Mutating a nanobody against a Bilophila phage tail assembly chaperone-like protein

A tryptophan on a strand stood out in a binding site otherwise built largely from loops and an acidic helical stretch. The site belonged to the target, a phage tail assembly chaperone-like domain-containing protein from Bilophila, and the binder was a nanobody. Every structure and effect described here was computed rather than measured.

The target sequence, possibly a single domain of the protein, was: MKQDVIVVPSDRLIIIDGIPLQFDFPAPKNMHALQWHEGSGHIEWTDDINHPLTPDDYAADVAPFVALWEAEKARLDEEAAAAGAARIAEYNSEPARAARIRAERDRRLDATTWLVERHKEQTAGNIETSITGEDYAALLTYRQALRDLPQQEGFPWEGPDDPACPWPIEPEKV

The starting nanobody was: QVQLVESGGGLVQAEGSLRLSCLVSGDYDDSFFMGWYRQAPGKQREFVARIIGDSIIEYADSVRGRFTISKDNSKKTLYLQMGSLQPEDTAVYYCRLMGYGAYWGQGTQVTVSS

Residues were numbered sequentially along each chain, not by an antibody scheme. Each candidate was made from the best design so far, called the parent, and compared with it.

The first candidate carried A102D in CDR3, where the alanine had grazed target H51. With this mutation, predicted binding came out far weaker than for the parent. No reliable pose emerged, although repulsion from the nearby target D57 and D61 was a plausible cause.

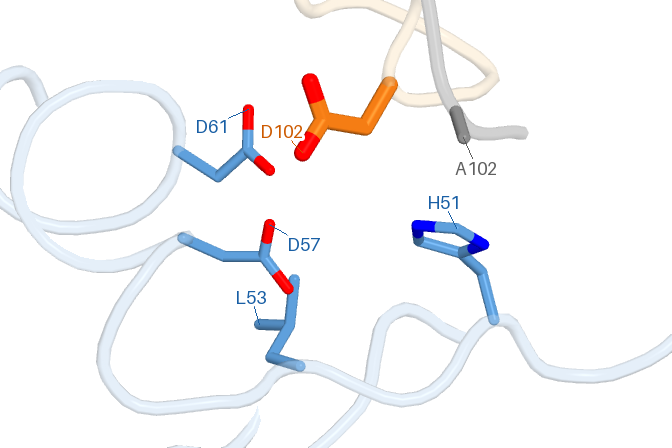
A102D is laid onto the parent's pose, with the old side chain gray, the new one orange and target H51, L53, D57 and D61 blue. Only one of the repeated predictions is pictured each time, with dashes for its possible hydrogen bonds; the text goes by what most predictions agree on, which may be fewer bonds.

S31F replaced a CDR1 serine that lightly touched target P26. When it was introduced, predicted binding was weakened. The phenylalanine found no steady partner, and although binder Y100 gained contact with target D47, binder Y37 lost its hydrogen bond to the backbone of target A59. The ring apparently added bulk without useful packing.

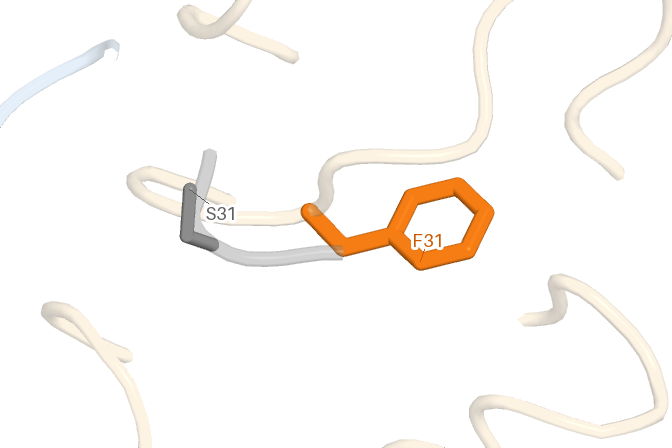
S31F is shown with no target residue near enough to draw.

M98R+G99S altered CDR3, where the methionine had rested against target P28, M31, I43, D61 and F65, and the glycine had brushed W45. With both mutations present, the binder's hold was predicted to tighten, and this candidate became the parent. Binder R98 retained contact with target I43 and formed a salt bridge with D61, while binder S99 remained peripheral. Elsewhere, binder I52 and I56 reached target P26 and binder Y100 reached target W45, though packing on target L68 was lost. Charge pairing probably helped, but this comparison could not separate the mutations.

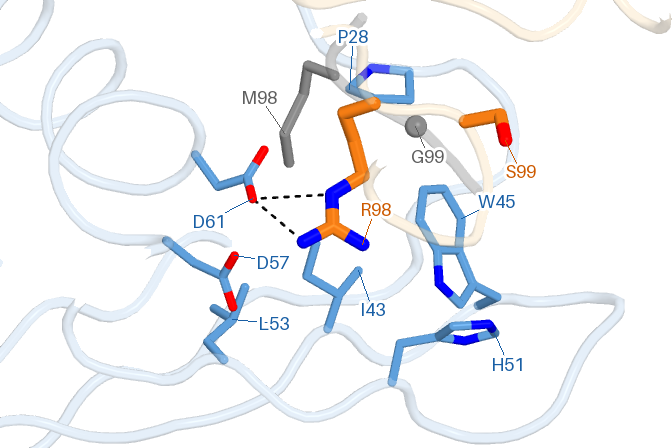
M98R+G99S is shown among target P28, I43, W45, D57 and D61.

I52R changed a CDR2 isoleucine lying against target P26. The binder ended up with far worse predicted binding and could not be placed with confidence. A long, charged side chain may have been ill suited to this nonpolar patch.

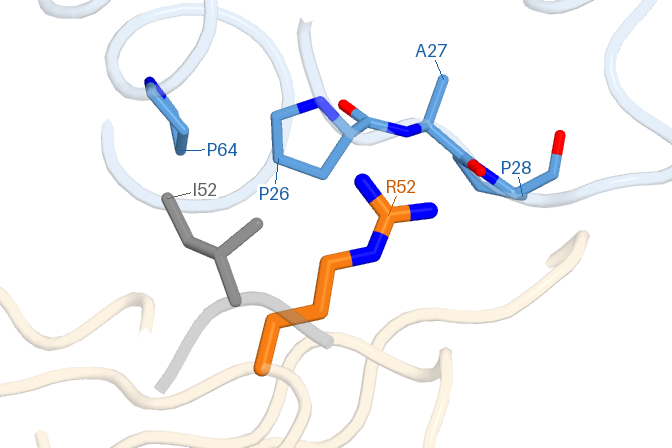
I52R is laid onto the parent's pose beside target P26, A27, P28 and P64.

I56L exchanged another CDR2 isoleucine on target P26 for its isomer. Modelled binding came out far weaker than for the parent. The leucine lay against target A67 and L68 instead, binder I52 also left target P26, and binder R96 lost its salt bridge with target D57. A change in branching seemed enough to redistribute contacts well beyond the loop.

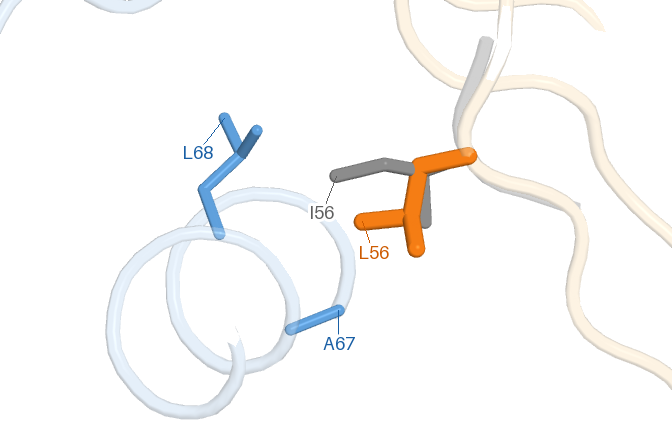
I56L is shown with target A67 and L68.

Y100A removed a CDR3 tyrosine that hydrogen-bonded to target N30 and D47 and lay against W45, D47, D48 and H51. When it was introduced, predicted binding was greatly weakened. No dependable pose was found, presumably because a methyl group could replace neither the ring's packing nor its polar tip.

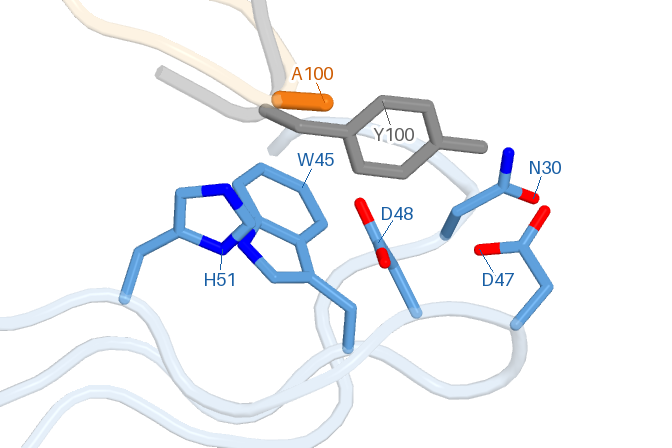
Y100A is laid onto the parent's pose near target N30, W45, D47, D48 and H51.

Y100S put a small hydroxyl-bearing residue in place of the same tyrosine, beside target W45 and D47. With serine present, the modelled hold loosened sharply. It only skimmed target P28, N30 and W45, and the salt bridge from binder R96 to target D57 disappeared, although binder D30 gained one with target K29. A hydroxyl without the ring's reach appeared insufficient.

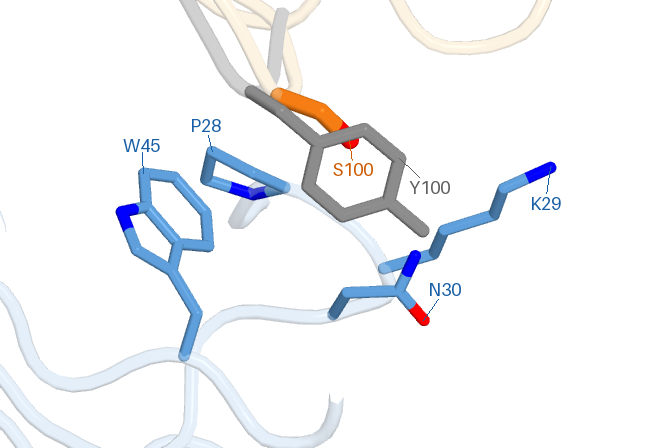
Y100S is shown with target P28, K29, N30 and W45.

F33W+I52Y enlarged a CDR1 residue touching target D61, P64 and F65 and a CDR2 residue touching target P26. This binder ended up binding worse in the prediction. Its W33 met target A27, P28 and F65, its Y52 met target P26 and P64, and its F32 lost target P28. Crowding was possible, but neither mutation could be blamed individually.

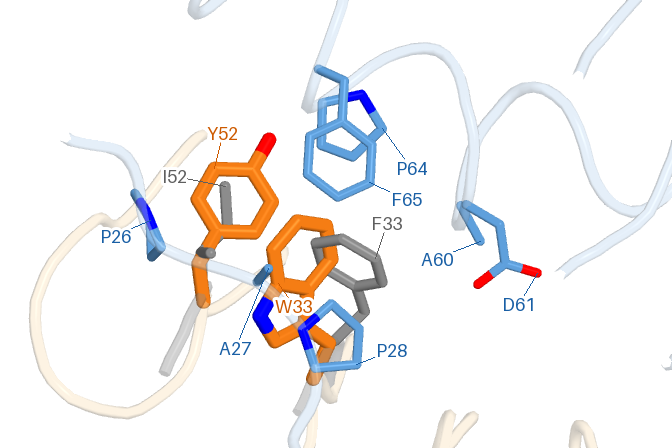
F33W+I52Y is shown with target P26, A27, P28, D61, P64 and F65.

R98K kept the positive charge of the CDR3 arginine that touched target I43 and paired with D61. Computed binding came out far weaker than for the parent, with no trustworthy pose. Charge alone therefore seemed inadequate, perhaps because lysine lacks the reach and the flat, hydrogen-bonding guanidinium group of arginine.

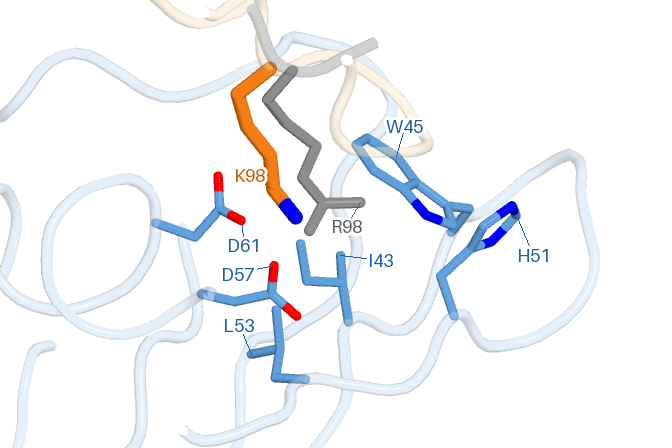
R98K is laid onto the parent's pose among target I43, W45, D57 and D61.

Y100N substituted an amide for the tyrosine that bonded to target N30 and D47 and covered W45. On its introduction, predicted binding was weakened. The asparagine made only glancing contact with target K29, N30, W45 and D47, and CDR2 lost its packing on target P26. The penalty was smaller than for alanine or serine, but each replacement suggested a need for the large ring.

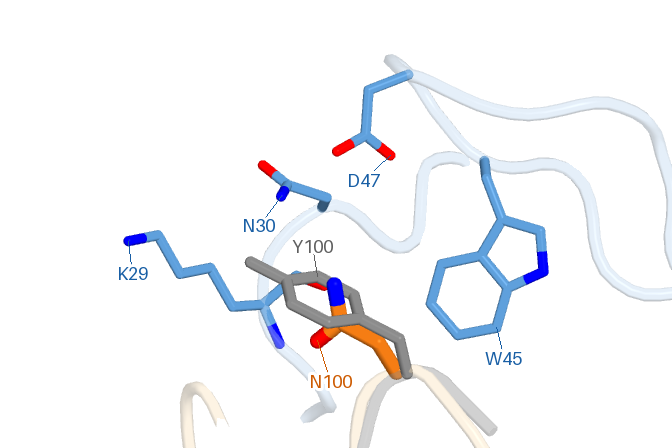
Y100N is shown with target K29, N30, W45 and D47.

F33L shrank the CDR1 phenylalanine resting on target D61, P64 and F65. With leucine present, the hold was predicted to tighten, and the mutation was carried forward. The leucine itself only brushed target P28, A60 and D61. However, binder D29 gained a salt bridge with target K29, and binder S31 settled against target P28 and hydrogen-bonded to the K29 backbone. The smaller side chain probably let CDR1 sit closer to this target loop.

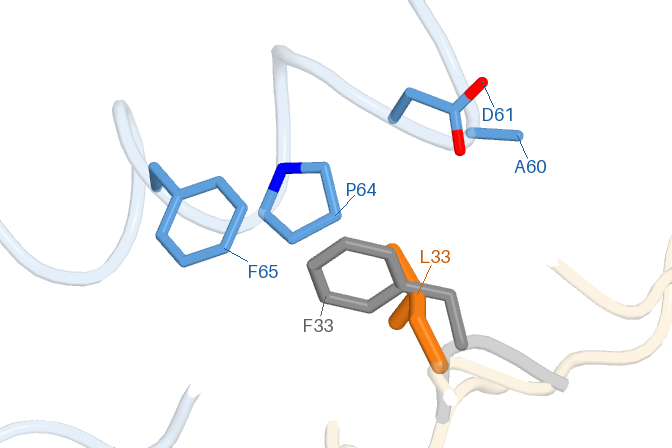
F33L is shown with target A60, D61, P64 and F65.

F32A trimmed the neighbouring CDR1 phenylalanine, which by then had no persistent target contact. The binder ended up with better predicted binding and became the parent. The alanine made no steady contact either, but CDR2 contacts changed: binder I52 gained target F65, binder I57 gained target L68, and binder S55 replaced I56 on target P26. The benefit was thus probably indirect, arising from how the loops settled.

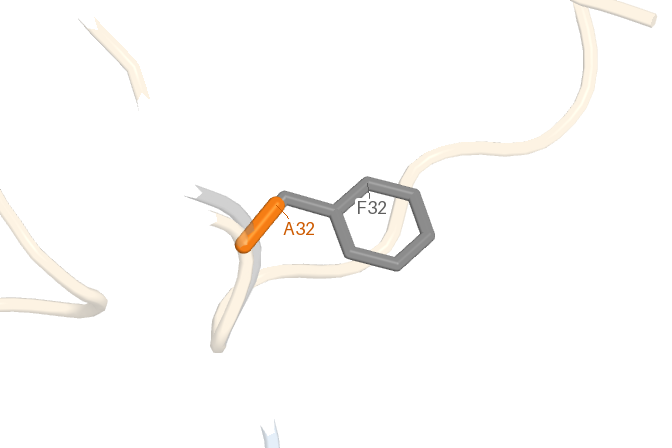
F32A is shown with no target residue within drawing distance.

R98M restored the original methionine in place of the arginine, which now lay against target I43 and W45 and bridged to both D57 and D61. Predicted binding came out far weaker than for the parent. Methionine packed against target P28, M31, I43, W45 and D61 but could form no salt bridge. Because binder S99 was retained, this candidate isolated the value of the arginine, at least in this parent.

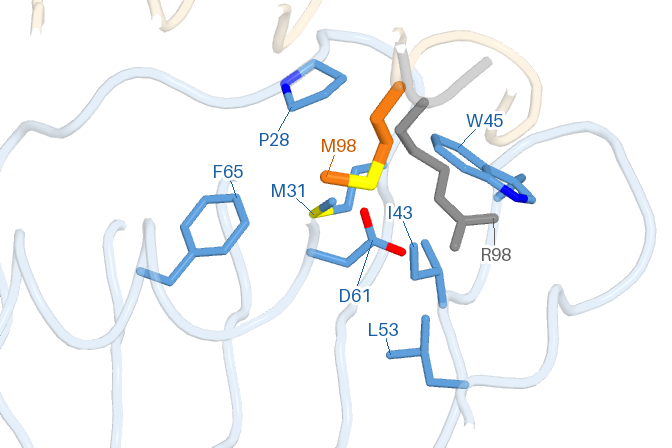
R98M is shown with target P28, M31, I43, W45 and D61.

R98L placed a branched hydrocarbon where that arginine had paired with target D57 and D61. When it entered the parent, modelled binding was greatly weakened. Leucine touched target P28, M31, I43 and W45, while binder I52 lost target A27 and F65, as it had with methionine. Nonpolar packing again seemed a poor exchange for the salt bridges.

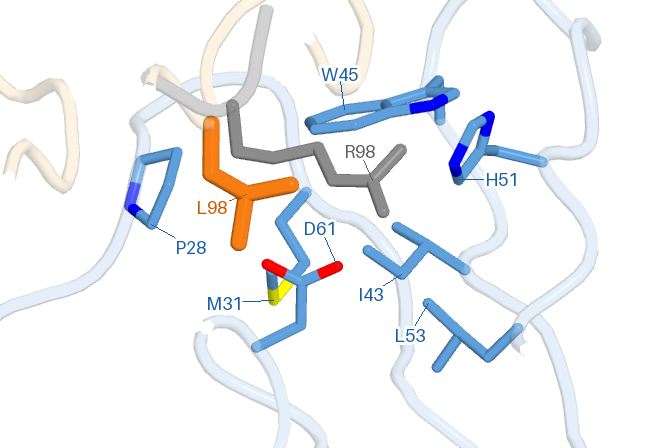
R98L is shown with target P28, M31, I43, W45 and D61.

R98I put a β-branched residue at the same position, where arginine spanned target I43, W45, D57 and D61. With isoleucine present, the predicted hold loosened greatly. It contacted target P28, W45 and D61, and the pose shifted. Taken with lysine, the nonpolar replacements implied that this site needed both the charge and the shape of arginine.

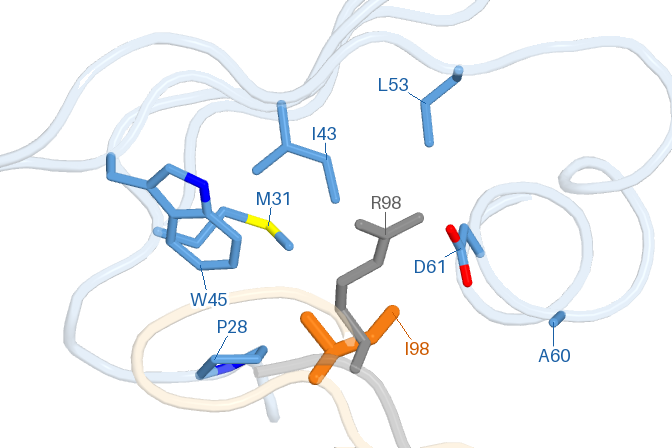
R98I is shown with target P28, M31, I43, W45 and D61.

D29E lengthened the CDR1 aspartate that formed a salt bridge with target K29. The binder ended up with far worse computed binding. Glutamate scarcely reached that lysine, the pose moved, and packing was lost between binder S31 and target K29 and between binder L33 and target P64. The pairing apparently depended on side-chain length as well as charge.

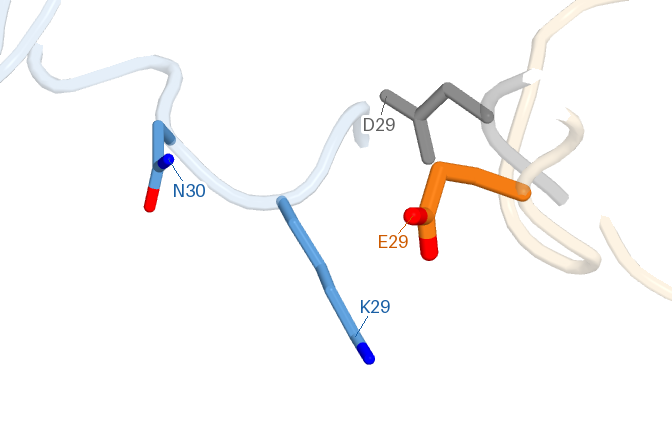
D29E is shown with target K29 and N30.

L33F returned phenylalanine to CDR1, where the leucine now rested on target D61 and P64. Predicted binding came out weaker than for the parent. The ring contacted target A27, P28, P64 and F65, but binder I52 lost target A27 and F65, and binder S31 lost its packing on target K29. In keeping with F33L, the larger residue seemed to make contacts at its neighbours' expense.

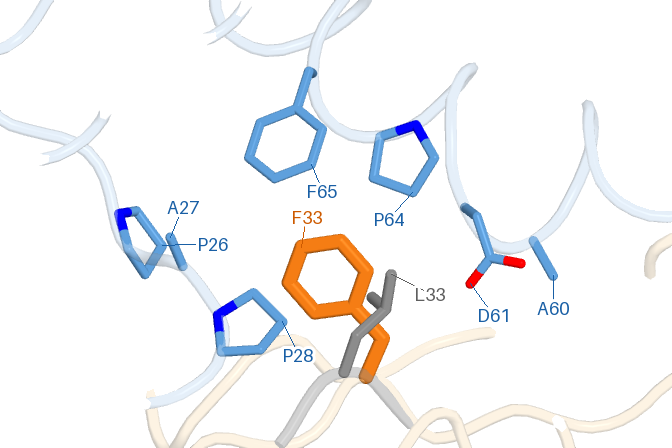
L33F is shown with target A27, P28, D61, P64 and F65.

The best design overall carried F32A+F33L+M98R+G99S. It had a confidently modelled interface and was predicted to bind far better than the starting nanobody.

Its sequence was: QVQLVESGGGLVQAEGSLRLSCLVSGDYDDSALMGWYRQAPGKQREFVARIIGDSIIEYADSVRGRFTISKDNSKKTLYLQMGSLQPEDTAVYYCRLRSYGAYWGQGTQVTVSS

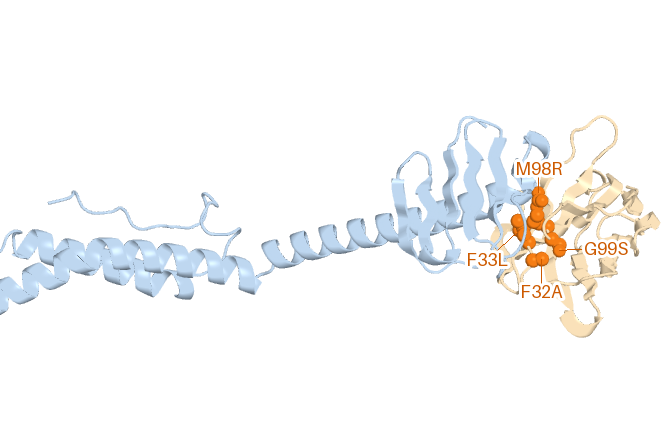
The final complex is shown with the target pale blue, the binder pale orange and the side chains of F32A+F33L+M98R+G99S as orange spheres.

The predictions favored a binder that met target D57 and D61 with the CDR3 arginines R96 and R98 and laid a tyrosine, Y100, across target W45, D47, D48 and H51. In CDR1 they favored the short acid D29 and the small polar S31 against target K29, with alanine at position 32 and leucine at 33 apparently leaving room for the loops to settle. Binder I52 and I57 covered the nonpolar surface formed by target P26, A27, P64, F65 and L68, while binder R50 hydrogen-bonded to the backbone of target A59. The roles of binder R50, I57 and R96 rested on contacts alone, and G99S was never tested separately.

The predictions disfavored lysine or nonpolar residues at binder position 98, small residues at 100, phenylalanine at 31 to 33, arginine at 52 and aspartate at 102. Even the conservative D29E, I56L and R98K carried large predicted penalties, suggesting that this target asks for a particular side-chain length and shape as well as matching chemistry.